The target was an SH3 domain-containing protein from Streptomyces venezuelae.

Target sequence: MNSDRAYLGRLGRMATAGAFSAALAMAAAGPAFAADGGGNQMPASPRTNSVATAYASIGTVPKTRMGTIWANTKVDMQCWADGAWSNGTNRWFFVHAPGIHPQNGSSVRVSGWISANKVSNQRVVPHC

Starting minibinder: DNTPTLVAAGVFEFEADDGRLVRADIRIERARDDDGRPVAGATVVLTEPTRPPREVLVYLKATVPLPGAIRKTERAILRAIR

A model of the two together, with the target as the first chain:
């Protein structure tokens, strides 16, 4: 593993695969970032739990792709509807999130249908 | 499986044009999309003392070498904090 990149010019370093570096600010803030994993916390926001494709209509038809939403990306859940089975469920959410354009790969705001099983920390939303 | 695998991670401090110091927690990952195509991405969390954290997503071609992926990610961060 290549973990010894000592310089990147911005007072930090980047490590390769399997490495995780503690941040200067994270070390200064200490357990507050980690300690909030227990006790009474506000509910976590909805996020993708894996790389998810968003579609213009319910289903997995490639020509309807609106974009790709990376794993662990906060999503704004708008509504739900049932349709085609995918990823072990027929439930879909219409969401808004930062994502990746389906043709040119640019960073864009994506709106579309994703399988419900792609979303962790789901919140209650109306039927579409 | 659409779960990403980690390629690189690090914590960096960037200086905005007005002198603000912004922390960037960077993860560079690879995955396959729902069509089985290889994809790569950088996820960045930007932290400042007086603002909520911001997230930046950078698309990377799966074939780009790590130095190029790092440069593209740094440019995106500098644009976001300008």
């Amino acid at each position: 593993m290549n973990s010894d990149r000592a310089y990147l010019g911005r007072l930090g370093r980047m490590a390769t695969a399997g490495a995780f570096s503690a941040a200067l600010a994270m070390a200064a803030a200490g357990p507050a970032f980690a300690a909030d994993g227990g006790g009474n916390q506000m509910p976590a926001s909805p996020r993708t739990n894996s790389v998810a494709t968003a579609y213009a209509s319910i289903g997995t038809v490639p020509k309807t792709r609106m974009g790709t939403i990376w794993a662990n990306t906060k999503v704004d859940m708008q509504c739900w509807a049932d349709g085609a089975w995918s990823n072990g469920t027929n439930r879909w959410f219409f969401v808004h999130a930062p994502g990746i354009h389906p043709q040119n790969g640019s960073s864009v705001r994506v709106s579309g249908w994703i399988s419900a099983n792609k979303v962790s920390n789901q919140r209650v939303v109306p039927h579409c | 499986d659409n779960t990403p695998t980690l390629v690189a991670a690090g914590v960096f401090e960037f200086e905005a044009d007005d002198g603000r110091l912004v922390r960037a927690d960077i993860r560079i990952e690879r995955a396959r999309d729902d069509d089985g195509r290889p994809v790569a991405g950088a996820t960045v969390v930007l932290t400042e003392p007086t603002r909520p954290p911001r997230e930046v997503l950078v698309y990377l071609k799966a074939t780009v070498p790590l130095p190029g992926a790092i440069r593209k990610t740094e440019r995106a961060i500098l644009r976001a904090i300008r």

Every structure and binding change below was computed, not measured, and reflects how a structure prediction model rated each variant's interface.

## Mutant 1: A9→E + D34→A

Binder A9, in the first strand, had no steady contact. Loop residue D34 lay against target T53, hydrogen-bonded to it and formed a salt bridge with target K118. Think of this pair as a large downgrade to predicted binding. The mutant could not be placed reliably on the target. Alanine offers neither hydrogen bonds from its side chain nor charge, a plausible cause, though E9 may have contributed.

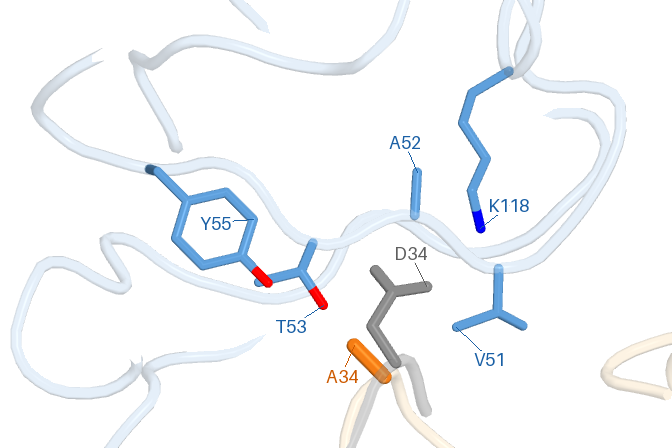
D34→A laid onto the earlier pose near target T53 and K118, with the old side chain gray, the new one orange and target residues blue. Throughout, dashed lines are the polar contacts of just the one model drawn; the discussion ignores those that don't recur across predictions.

## Mutant 2: N2→D + L66→T

Binder N2, in the N-terminal loop, rested on target V51, paired with its backbone and hydrogen-bonded to target K118. Helix residue L66 had no steady contact. One would expect this mutant to bind more weakly than the reference, still the starting design. Its pose was uncertain. Aspartate should suit a nearby lysine, so the cause may instead have been threonine, which favors helices less than leucine does.

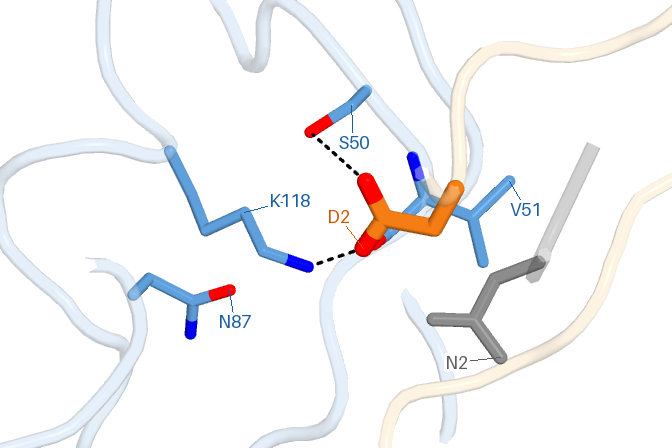
N2→D beside target S50, V51, N87 and K118.

## Mutant 3: P4→F + F12→D

The binder's loop residue P4 sat against target W70 and A71, and F12, in the first strand, against target M14. These substitutions made predicted binding much weaker, and no dependable pose emerged. Phenylalanine may have been too bulky for the proline's place, while aspartate is a poor partner for methionine and a poor strand former.

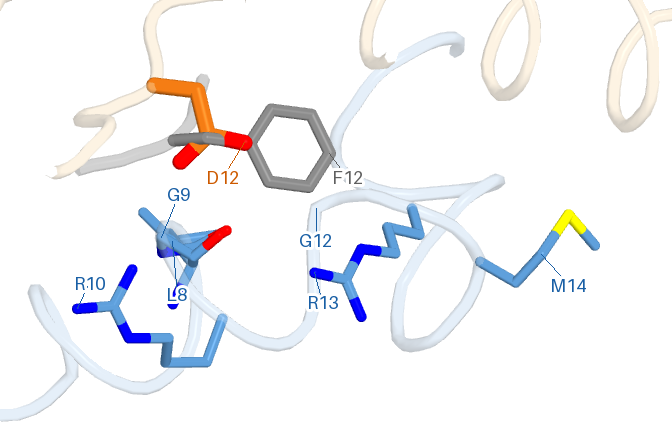
F12→D near target R10, R13 and M14.

## Mutant 4: F12→R + K61→P

Binder F12 leaned on target M14, while loop residue K61 had no steady partner. Applied to the reference, this pair was predicted to benefit binding, and it became the new reference. The pose shifted, with R12 still against target M14 and P61 making no steady contact. Arginine's long aliphatic stem could have stood in for the ring, and proline may have stiffened the loop, but the contacts did not explain the gain.

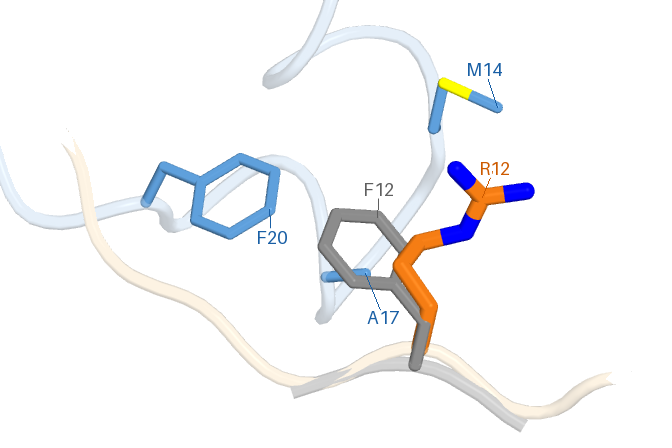
F12→R near target M14, A17 and F20, with the old binder laid onto the new pose.

## Mutant 5: D33→E + E55→R

Binder D33, in the second strand, only grazed target V51 and T53. E55, in the fourth strand, had no steady contact in this reference. The pair amounted to a downgrade in predicted binding. In a shifted pose, E33 hydrogen-bonded to target T53 and T68. R55 bonded to target T73 and the backbone of A71 and N72, but approached the like charge of target R47. Binder D34 also lost its hold on target T53. That loss and the repulsion may have outweighed the new bonds.

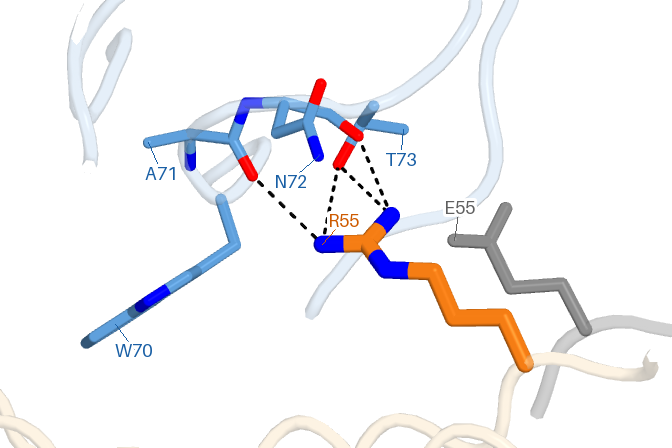
E55→R beside target W70, A71, N72 and T73.

## Mutant 6: V11→A + R37→Y

Binder V11, in the first strand, brushed target A17, and R37, in the third, lay near the like-charged target R65. This mutant would be expected to bind less tightly than the reference. The pose moved, and neither new residue made steady contact. Binder D34 traded a side-chain hydrogen bond to target T53 for one from its backbone, and D35 gained a bond to target Y55. Removing an apparent repulsion brought no net benefit, and the contacts left the decline unexplained.

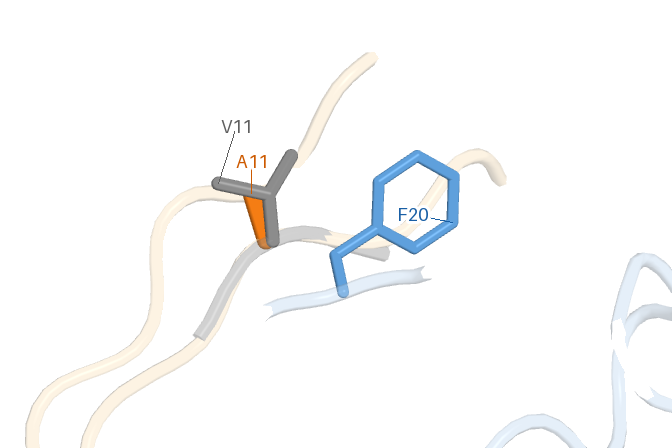
V11→A near target F20, with the old binder laid onto the new pose.

## Mutant 7: D34→N + E74→K

Binder D34 held target T53 and K118, whereas helix residue E74 only skimmed target M14. The substitutions made modelled binding far weaker and left the pose unresolved. Asparagine keeps aspartate's size but cannot form the salt bridge. Together with mutant 1, this suggested that the charge at position 34 mattered, although both mutants carried a second change.

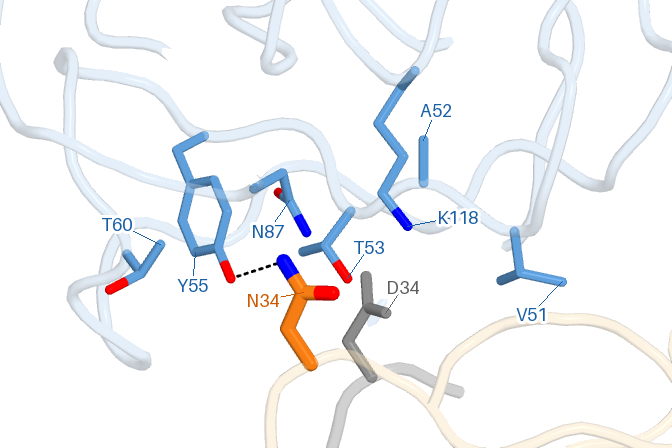
D34→N near target T53, Y55 and K118.

## Mutant 8: V11→A + Y59→G

Binder V11 lightly touched target A17, and Y59, in the fourth strand, lay against target I100 and G105. Applied together, the substitutions were predicted to be strongly beneficial, and this mutant became the reference. A11 made no steady contact, while the backbone of G59 hydrogen-bonded to target S107 in a shifted pose. Binder D34 rearranged as in mutant 6, and D35 both bonded to and rested on target Y55.

Mutant 6 shared V11→A yet fared worse, which pointed toward the glycine, though R37→Y could have masked a benefit there. Removing the ring may have let the strand settle closer to the target.

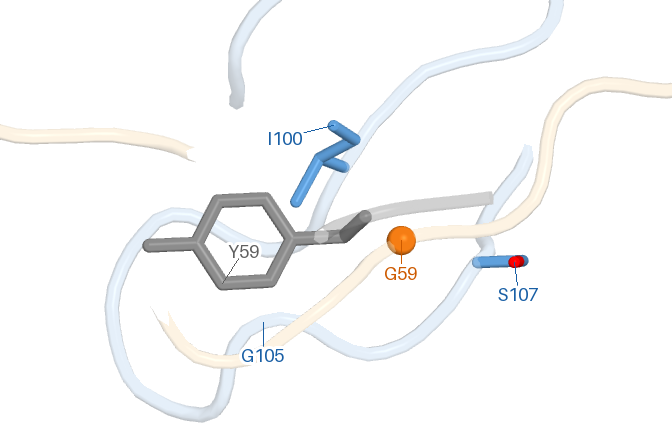
Y59→G beside target I100, G105 and S107.

## Mutant 9: N2→T + D35→V

Binder N2 engaged target V51 and K118. Loop residue D35 nestled against target Y55 and R65, with a hydrogen bond to the first and a salt bridge to the second. The prediction here was a large downgrade to binding. T2 preserved the old contacts and added a bond to target S50, but V35 touched nothing steadily, and binder R37 came away from target R65 as the pose shifted. The missing carboxylate was the likelier cause.

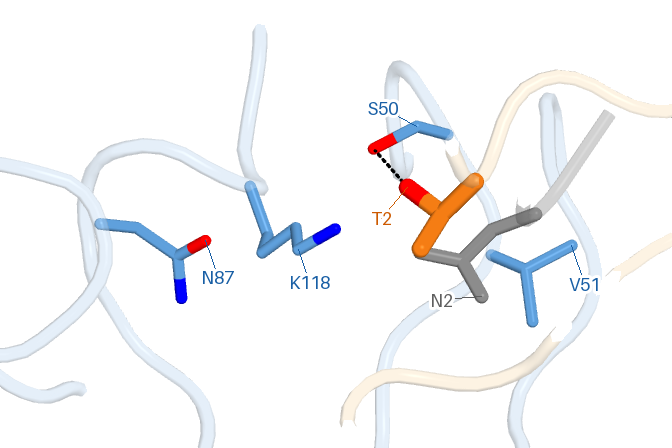
N2→T beside target S50, V51, N87 and K118.

## Mutant 10: R27→I + E55→D

Binder R27, in the second strand, had no steady contact, and E55 formed a salt bridge with target R47 in this reference. One would expect the mutant to bind far more weakly. D55 kept the bridge and I27 found no partner, but the pose shifted and binder D35 no longer rested on target Y55. These small differences hardly explained so large a drop.

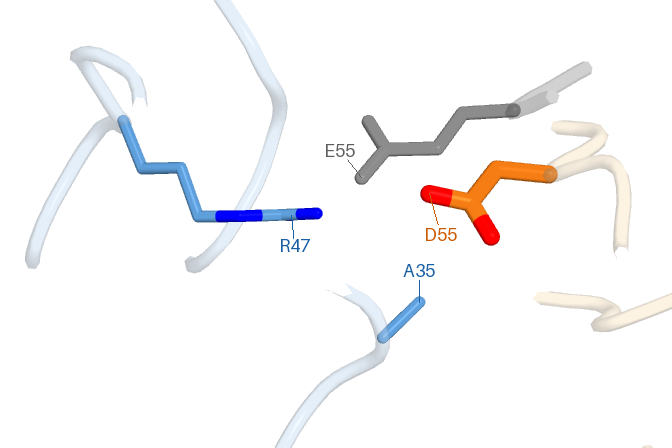
E55→D near target A35 and R47.

## Mutant 11: P4→M + D33→G

Binder P4 fitted against target V51, W70 and A71, while D33 made glancing contact with target V51, T53, R65 and T68. The pair weakened predicted binding sharply. M4 kept proline's partners and binder V39 reached target T68, but in the altered pose N2 lost target V51 and K118. Both substitutions add backbone freedom, which may have unseated the N-terminus.

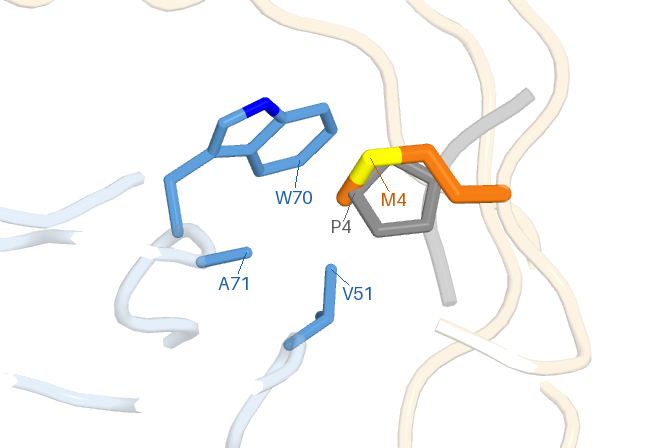
P4→M against target V51, W70 and A71, with the old binder laid onto the new pose.

## Mutant 12: A31→Y + E55→V

Binder A31, in the second strand, was tucked against target V51 and W70, and E55 paired with target R47. In the model, these substitutions were highly detrimental to binding, and no trustworthy pose was found. Tyrosine probably overfilled a space suited to a methyl group, though the valine could also have played a part.

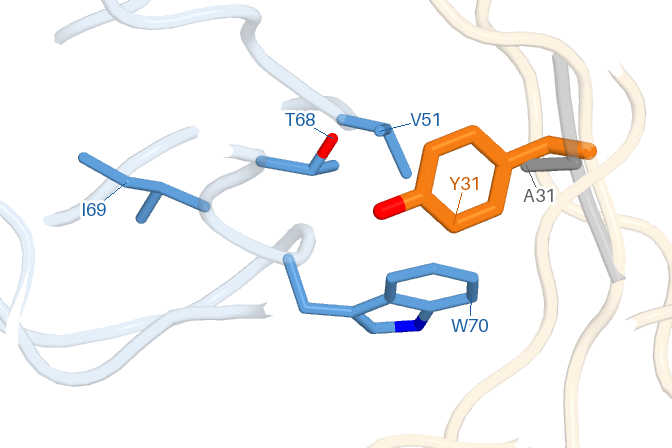
A31→Y laid onto the earlier pose near target V51, T68, I69 and W70.

## Mutant 13: A31→I + R37→K

Binder A31 touched target V51 and W70, and R37 lay along target R65 despite their like charges. Think of this pair as a steep downgrade to computed binding. I31 kept alanine's partners, and K37, still near target R65, bonded to the backbone of target P102. The shifted pose added contacts, including a salt bridge from binder D33 to target R65, but N2 lost target V51 and K118. As with tyrosine, extra bulk at position 31 may have pried the interface apart.

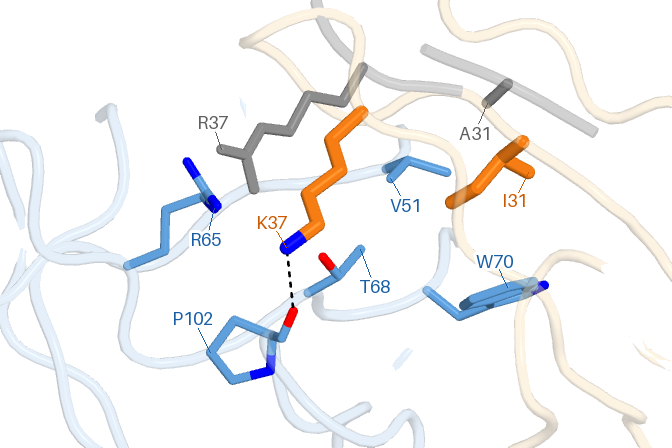
A31→I + R37→K near target V51, R65, W70 and P102.

## Mutant 14: R12→E + E55→A

Binder R12 had no steady contact in this reference, while E55 bridged to target R47. The mutant would be expected to bind about as tightly, and the reference stayed. With the pose shifted, E12 met target Y7, A55 had no steady partner, and binder T43 left target W70. The salt bridge thus looked dispensable, unless E12 compensated, and its loss was an unlikely explanation for mutant 12.

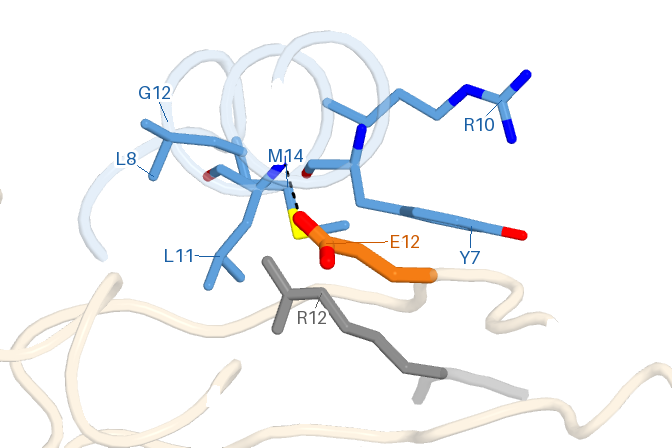
R12→E near target Y7, R10 and M14.

## Mutant 15: R32→I + D35→E

Binder R32, in the second strand, just reached target V51, and D35 held target Y55 and R65. The substitutions left predicted binding essentially unchanged and were not carried forward. I32 made no steady contact, while E35 reproduced the aspartate's interactions despite a shift in pose. Set beside mutant 9, this suggested that position 35 needed a carboxylate but tolerated a longer one.

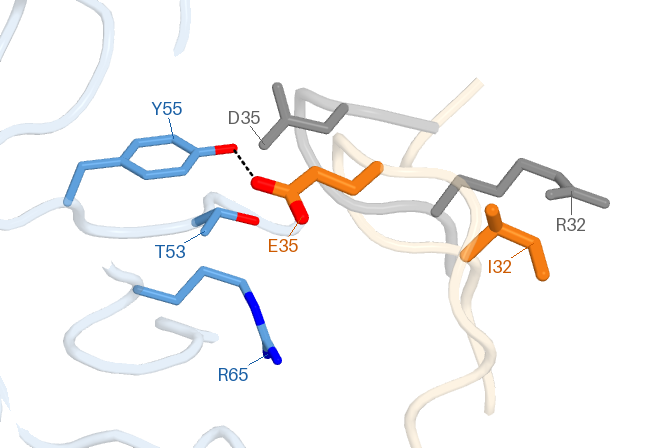
R32→I + D35→E near target T53, Y55 and R65.

## Mutant 16: A9→R + R12→E

Binder A9 skirted target G18 and A19, and R12 had no steady partner. Applied to the reference, the pair was predicted to be roughly neutral for binding and was not kept. The pose moved, R9 formed a backbone hydrogen bond with target A15, and E12 grazed target G12 and M14. This strand's partners varied between mutants, suggesting a loose edge of the interface.

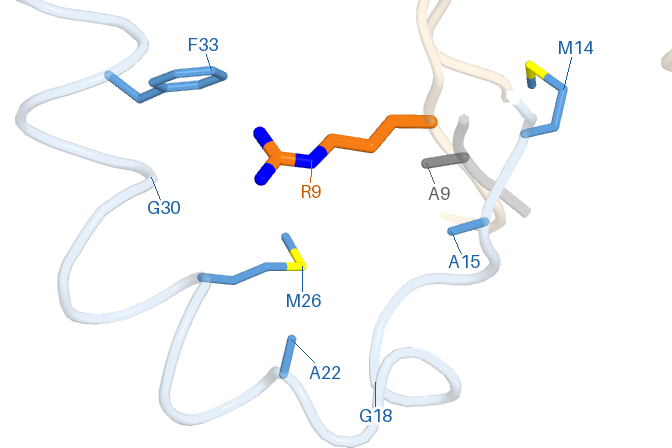
A9→R near target M14, A15 and G18.

## The final design and the target's preferences

The best design was mutant 8, carrying V11→A + F12→R + Y59→G + K61→P. Its modelled interface was confident, and its predicted binding was far better than that of the start.

Final sequence: DNTPTLVAAGAREFEADDGRLVRADIRIERARDDDGRPVAGATVVLTEPTRPPREVLVGLPATVPLPGAIRKTERAILRAIR

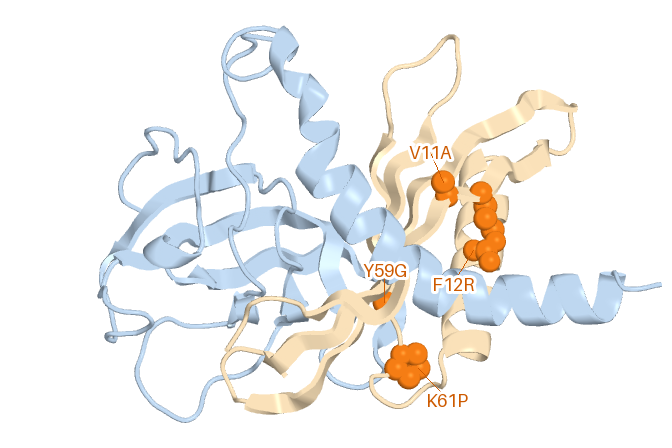
The final complex, with the target pale blue, the binder pale orange and side chains that differ from the start as orange spheres.

Since substitutions always came in pairs, preferences at single positions remained inferences. The predictions favored a close fit around target W70 and V51. Binder P4 and A31 touched both, while E29, V39, T43 and L57 also lined the tryptophan, with E29 hydrogen-bonding to it. Proline at 4 and a small residue at 31 looked preferable, as every mutant with a larger side chain at either position fared far worse. Binder N2 secured this patch through target V51 and K118, and losing those contacts accompanied large declines.

The predictions also favored two acidic residues in the binder's loop: aspartate at 34 for target T53 and K118, and aspartate or glutamate at 35 for target Y55 and R65. Along the fourth strand, they favored leucine at 57 against target G99 and I100 and glycine at 59, both bonding through their backbones to target S107. Binder positions 9, 12 and 32 appeared more forgiving, and the bridge from 55 to target R47 seemed optional.

On this evidence, the changes to avoid were neutralizing 34 or 35, crowding target W70, and accepting new peripheral contacts at the cost of those made by binder N2 and D34.